Design review: a nanobody against a DUF4406 domain-containing protein from Eubacteriales

The target is a DUF4406 domain-containing protein from Eubacteriales.

Target sequence: MRVYIAGKITGDPAYKEKFRDAEEALAAIGHETINPACLSLPASCTWHDYMAITLKMLELAEVVCLLPEWKESPGACVEYGYAVAKGKEVVHARHILPEYALNAEAAACPPP

Starting nanobody sequence: QVQLVESGGGSVQPGESLRLSCQASGRTISGVRMAWYRQAPGKQRELVARIGANGGTSYGDSAWGRFTISRDNTRNTVYLQMTSLNVEDTAVYYCNGLWPENIEVIELGFYWGRGTQVTVSS

In silico complex, binder last:
């Protein structure tokens, strides 16, 4: 299926690697990816310009994959709402803590 | 389903070296993106090094030129060779791997180990 990757970009110095890692993992199980982190626009382009393009890219996808910190990103939150409104399937990349941490309600550690 | 267990941490003096290991069980690391993160007290977790499915590596700014990530797929183990350690490298080091959770449903799991403590003190 075609999968759009959504997640935090602004304020995350490792965002390109996170998006690439998800892209590679999805490709390894037979999916095509739409990776907005590869988008390169002139420095004069605004947040609105990026959002206009990335929402169109998302429309091409059948599925939206949300990276773990997506709620910290206004852009990803908009993409989530848009995906729901368009009836697209939404799936998650999740942090999976060691079994003892999950049982002890210390599931917030390590902090994202 | 997947468990990651870090080892090799300890106390060292500035300028010394350590080698961390991360043993994976339950699933193979072959073709899987693996990484090391660290978290010092009072700081946010940061990427130290990653090795991609295709073997490509990248490093965080603090690790540049001093640390090397590698993998041994036959032992299902990922390593972090640390050299020229300084007090600012004191942190808990976490192993991280990225696996699909369901082949028919597209979900991804970023699996974490419990961490291993590295302490560099003069």

Every structure and every outcome described here is computed by a structure prediction model; none has been measured in an assay.

The first step is F110Y, in the binder's CDR3 (residues are counted sequentially along each chain, not by an antibody scheme). It ranks higher than the starting design and becomes the current lead. F110 lies against the target's P68, A93, R94 and H95, while its backbone hydrogen-bonds with R94 and I96. Y110 keeps all of this, and the binder's R114 now also touches the target's P98. Tyrosine retains the aromatic ring and adds a polar hydroxyl, which may suit a patch that mixes nonpolar and polar residues, though the contacts at 110 itself show no difference.

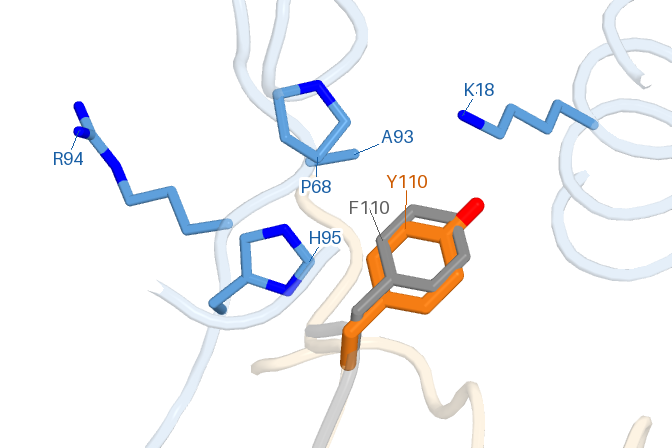
F110Y, with the old side chain in gray, the new one in orange and the target's K18, P68, A93, R94 and H95 in blue. Dashes in these pictures mark polar contacts in a single prediction; the description keeps to bonds found in a majority of the models.

Next comes Y111K, one residue along in CDR3. This replacement ranks far lower, and the current lead stays. Y111 rests against the target's I96. With lysine there, the model no longer settles on a dependable arrangement of the two proteins, so the new contacts cannot be read. A likely reason is that a charged, flexible chain is a poor substitute for an aromatic ring beside an aliphatic isoleucine.

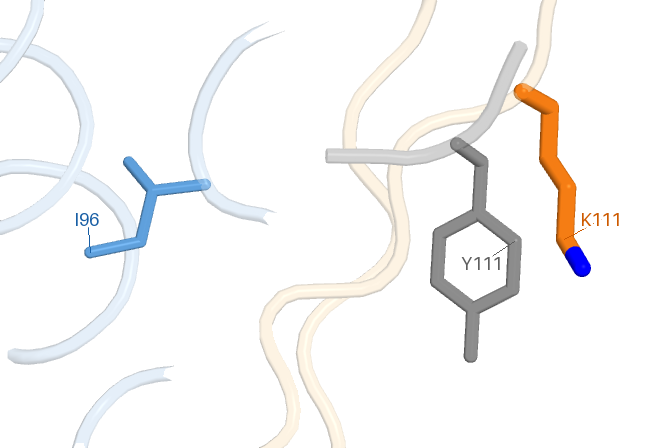
Y111K, shown with the target's I96.

The following step, Y110D, returns to the position changed first. It is expected to be a far weaker binder than the current lead, which is kept. Y110 covers P68, A93, R94 and H95 on the target, and aspartate is too small to do the same. It also brings a negative charge to a partly nonpolar patch, which probably adds to the problem. No reliable pose comes out of the prediction, so the loss cannot be traced contact by contact.

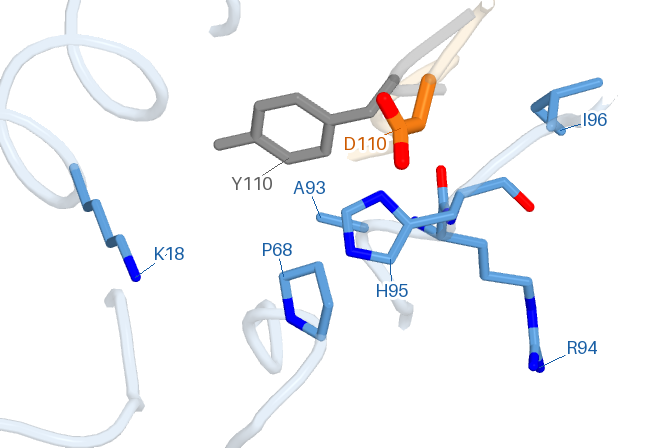
Y110D, the variant laid onto the earlier design's pose, with the target's K18, P68, A93, R94, H95 and I96.

I106L, also in CDR3, leaves the predicted ranking about where it was, and the current lead is unchanged. I106 sits among the target's M1, H31, V63 and V91. L106 still reaches H31, V63 and V91 and gives up only M1. The two side chains are equally nonpolar and nearly the same size, which plausibly accounts for the near tie.

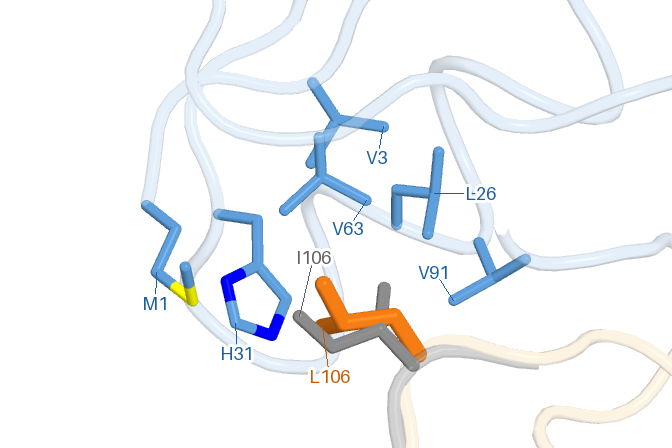
I106L, with the target's M1, V3, L26, H31, V63 and V91.

In the step after that, Y110V, predicted affinity decreases sharply, and the current lead stands. The backbone hydrogen bonds with the target's R94 and I96 survive, and V110 still touches R94 and H95. What goes is the contact with P68 and A93, along with R114's contact with P98. Valine is nonpolar but much smaller than tyrosine and has no ring, so it presumably leaves part of this surface uncovered.

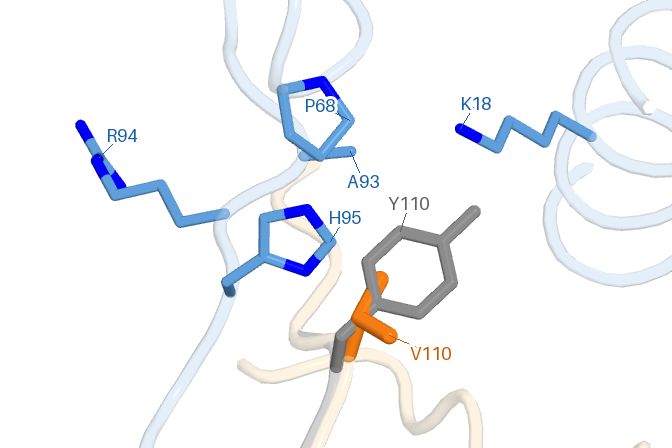
Y110V, with the target's K18, P68, A93, R94 and H95.

Y111E puts a negative charge where lysine was tried before. It ranks far lower than the current lead, which carries on. Again Y111's place against the target's I96 is given to a charged side chain, and again the model offers no trustworthy pose. Since both signs of charge have now done badly here, the trouble seems to lie less in which charge is used than in losing the aromatic ring.

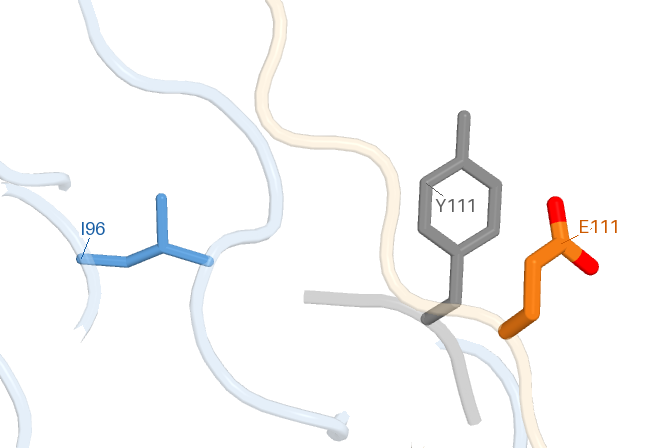
Y111E, shown with the target's I96.

The next step moves to CDR2 with N54T. It outperforms the current lead in silico and replaces it, so later steps are built on F110Y/N54T. N54 makes only a marginal contact with the target's E24, and T54 makes no lasting contact with the target at all. The interface therefore doesn't explain the gain. Threonine may favor the loop's own shape, but nothing in the contacts shows that.

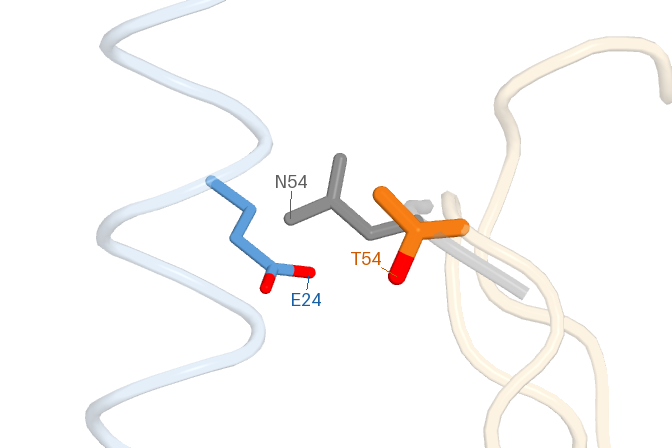
N54T, with the target's E24.

S58D, still in CDR2, is expected to reduce affinity, and the current lead remains. S58 forms a hydrogen bond with the target's E17. D58 finds a salt bridge with R20, and the binder's R50 picks up a contact with E17, yet the new aspartate also sits near E17, another negative charge. Repulsion between the two, together with the lost hydrogen bond, may outweigh what the salt bridge brings.

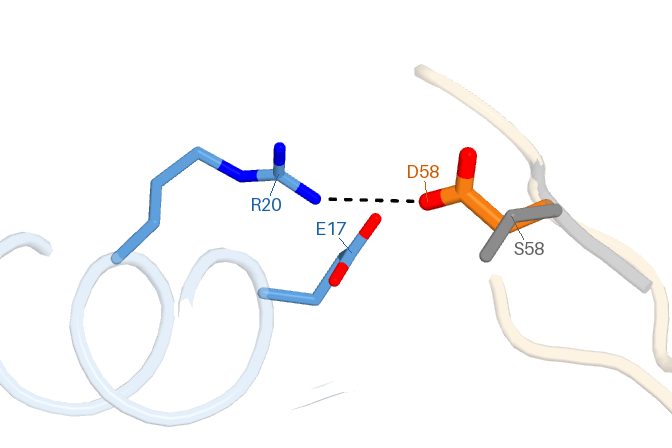
S58D, with the target's E17 and R20.

Back in CDR3, L108V ranks far below the current lead, which is retained. L108 fills a nonpolar area formed by the target's A22, A25, L26 and A93, and its backbone hydrogen-bonds with H92 and R94. V108 keeps L26, A93 and the bond with R94, but loses A22, A25 and the bond with H92. New contacts from R50 to E17 and from A53 to E24 don't make up for it. Valine is one carbon shorter, and the likely reading is that it fills this area less well.

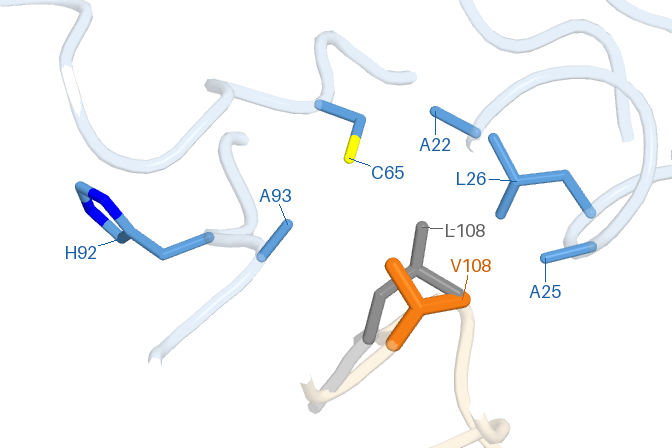
L108V, with the target's A22, A25, L26, C65, H92 and A93.

Y111R tests a second positive charge at 111. The design is expected to be a much weaker binder, and the current lead holds. As with lysine, the contact Y111 makes with the target's I96 has no dependable successor, because the predicted pose is not reliable. Arginine is about as long as tyrosine, so length alone does not appear to be enough; its charge is a probable liability next to isoleucine.

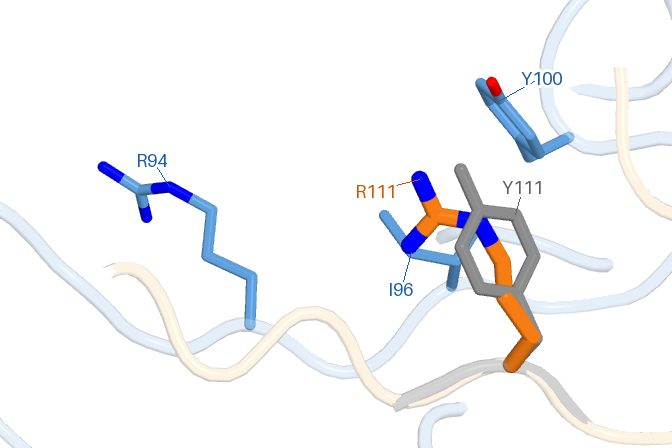
Y111R, the variant laid onto the earlier design's pose, with the target's R94, I96 and Y100.

Y111V takes charge out of the question. Even so, it underperforms in silico by a wide margin, and the current lead is kept. V111 has no lasting contact with the target, so I96 loses its partner, while the binder's I106 gains a touch on L26. Being nonpolar is evidently not sufficient here. Valine is small and lacks a ring, and that is the simplest inference for the loss.

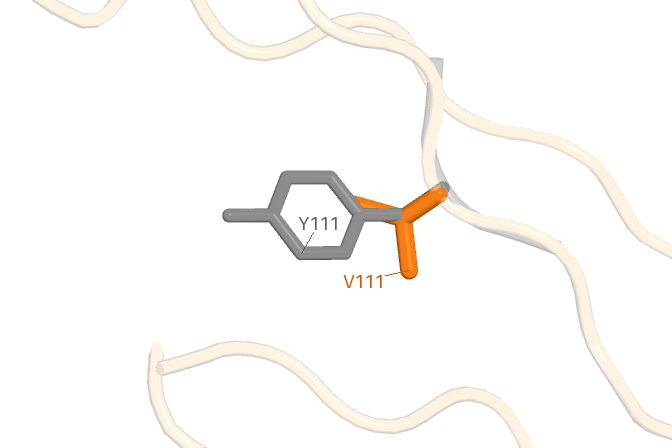
Y111V, the old binder laid onto the new pose, where no target residue is close enough to be drawn.

L108N replaces the same leucine with a polar side chain of similar size. Its predicted rank falls far below the current lead, which stays in place. Leucine's setting is the target's A22, A25, L26 and A93, all nonpolar, and asparagine would have to bury an amide among them. That mismatch in polarity is the probable cause, although the model gives no confident arrangement in which to check it.

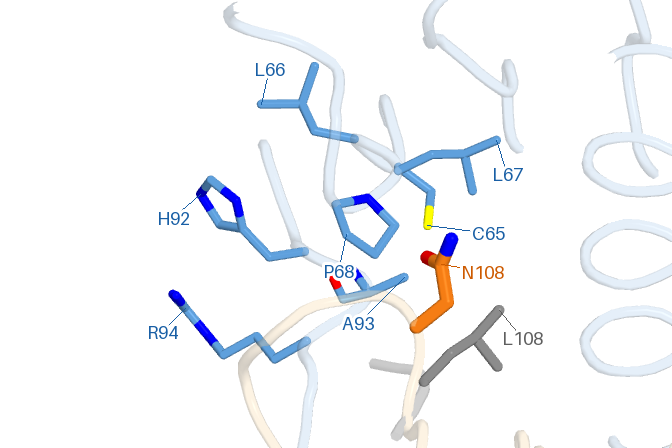
L108N, the variant laid onto the earlier design's pose, with the target's C65, L66, L67, P68, H92, A93 and R94.

Y111E is now repeated, this time with T54 in the background. It ranks lower than the current lead, though not by the wide margin seen with N54, and the lead is unchanged. Here the pose holds and E111 still touches the target's I96, but the neighboring Y110 loses its contact with A93. Touching I96 is thus not enough by itself; a charged chain is probably a poorer match for it than an aromatic one.

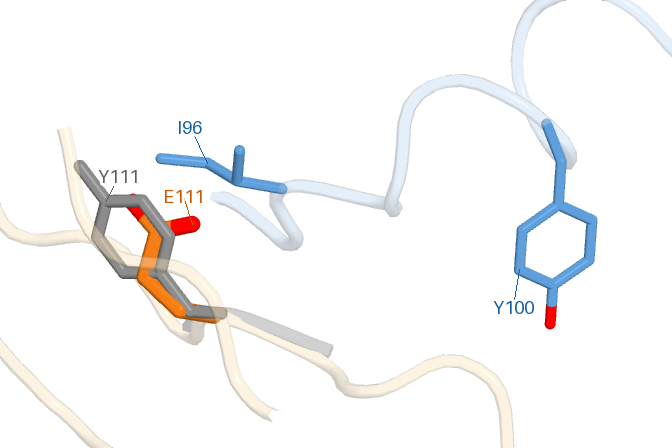
Y111E on the T54 background, with the target's I96 and Y100.

Y110V is likewise repeated on the newer background, and predicted affinity again drops steeply. The current lead continues. In this lead, Y110 lies against the target's P68, A93 and H95. V110 keeps H95 and both backbone hydrogen bonds, with R94 and I96, but loses P68 and A93. A new contact between the binder's I103 and I29 does not rescue it. The inference from the earlier attempt stands: valine is too small for this spot.

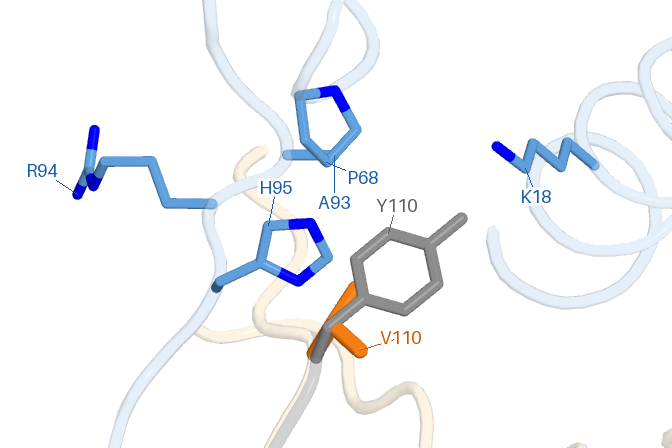
Y110V on the T54 background, with the target's K18, P68, A93, R94 and H95.

Y110F restores the starting residue at 110 while T54 stays. This design ranks lower, so the current lead keeps tyrosine. F110 holds P68, A93 and H95, regains contact with R94 and preserves the backbone hydrogen bonds, so by contacts alone it looks no worse. The only chemical difference is the missing hydroxyl, and tyrosine is now preferred over phenylalanine with either residue at 54. The listed contacts do not show why.

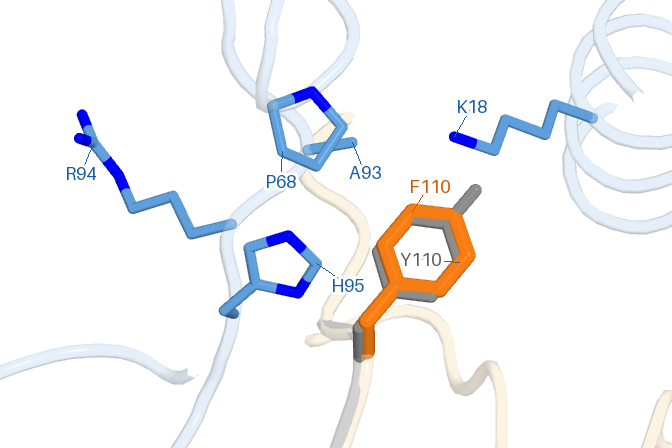
Y110F, with the target's K18, P68, A93, R94 and H95.

L98V, at the start of CDR3, is expected to reduce affinity greatly, and the current lead stays. L98 touches the target's D21 and A25; V98 reaches only A25. Elsewhere the binder's W112 lets go of L97, while Y37 gains P112. Valine's shorter side chain probably covers less of the helix that carries D21 and A25.

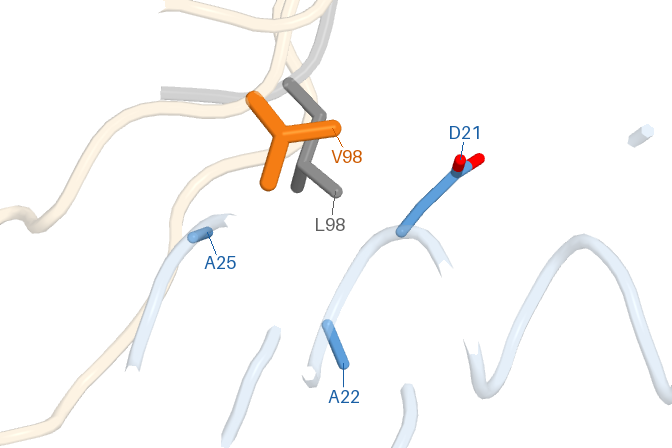
L98V, with the target's D21, A22 and A25.

R50W, in CDR2, ranks far lower than the current lead, which is retained. R50 forms a salt bridge with the target's D21, despite lying near the positive R20. W50 still contacts D21 and R20 and makes a hydrogen bond with D21, but it carries no charge to pair with the aspartate. S58 also loses its hydrogen bond with E17, while E101 gains a contact with I96. Losing the charge pairing is the likeliest reason for the fall.

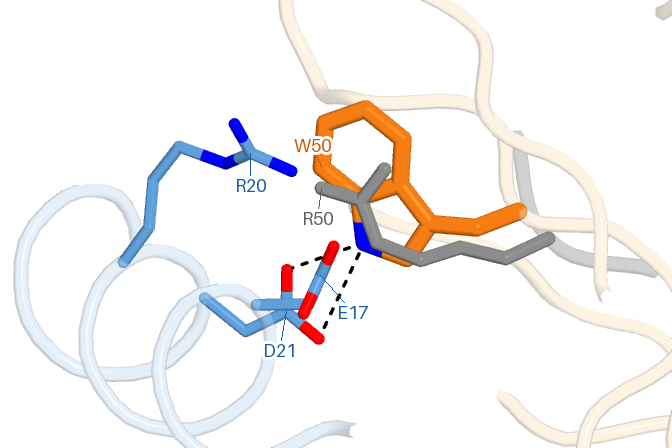
R50W, with the target's E17, R20 and D21.

Y110I tries a larger aliphatic side chain than valine at 110. It is expected to be a weaker binder than the current lead, which is kept, but the drop is smaller than with valine. I110 retains the backbone hydrogen bonds with the target's R94 and I96 and the contact with H95, and loses P68 and A93. The extra bulk may help a little, yet it does not replace the aromatic ring.

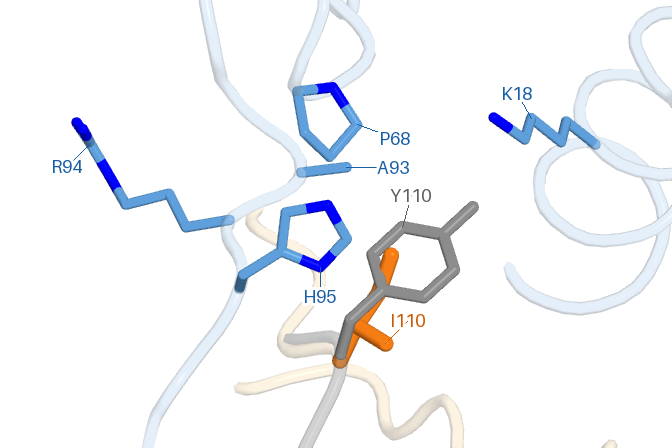
Y110I, with the target's K18, P68, A93, R94 and H95.

The best design overall is therefore F110Y/N54T, which ranks higher than the starting nanobody and has a confidently predicted interface.

Final nanobody sequence: QVQLVESGGGSVQPGESLRLSCQASGRTISGVRMAWYRQAPGKQRELVARIGATGGTSYGDSAWGRFTISRDNTRNTVYLQMTSLNVEDTAVYYCNGLWPENIEVIELGYYWGRGTQVTVSS

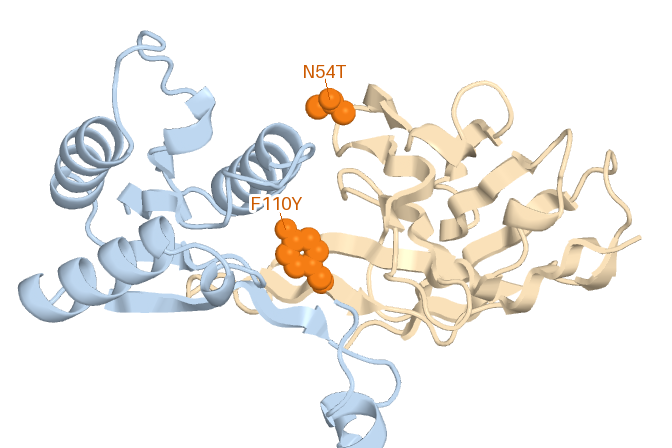
The whole final complex, with the target in pale blue, the binder in pale orange and the side chains that differ from the start as orange spheres.

For the next binder to this target, the predictions favor a CDR3 that runs along the strand from H92 to I96 and keeps its backbone hydrogen bonds there. Position 110 needs an aromatic side chain over P68, A93 and H95, with tyrosine ahead of phenylalanine; valine, isoleucine and aspartate all rank lower, even where the backbone bonds persist. Position 111 calls for tyrosine beside I96. Lysine, arginine, glutamate and valine all do worse, so both charge and small size are best avoided.

On the target's helix, positions 98 and 108 each favor leucine. Shortening either to valine is costly, and so is the polar asparagine at 108. Position 50 favors a positive charge to pair with D21, and position 58 a small, neutral, polar residue near E17 rather than an acid. Position 106 seems more forgiving, since leucine does about as well as isoleucine, and I106 is no longer among the contacts of the final model. Threonine at 54 is worth keeping, but as an observation without a known cause, because it does not touch the target. The contacts of R33, P100, W112 and R114 are part of the final interface too, but no replacement tests them, so their importance remains open.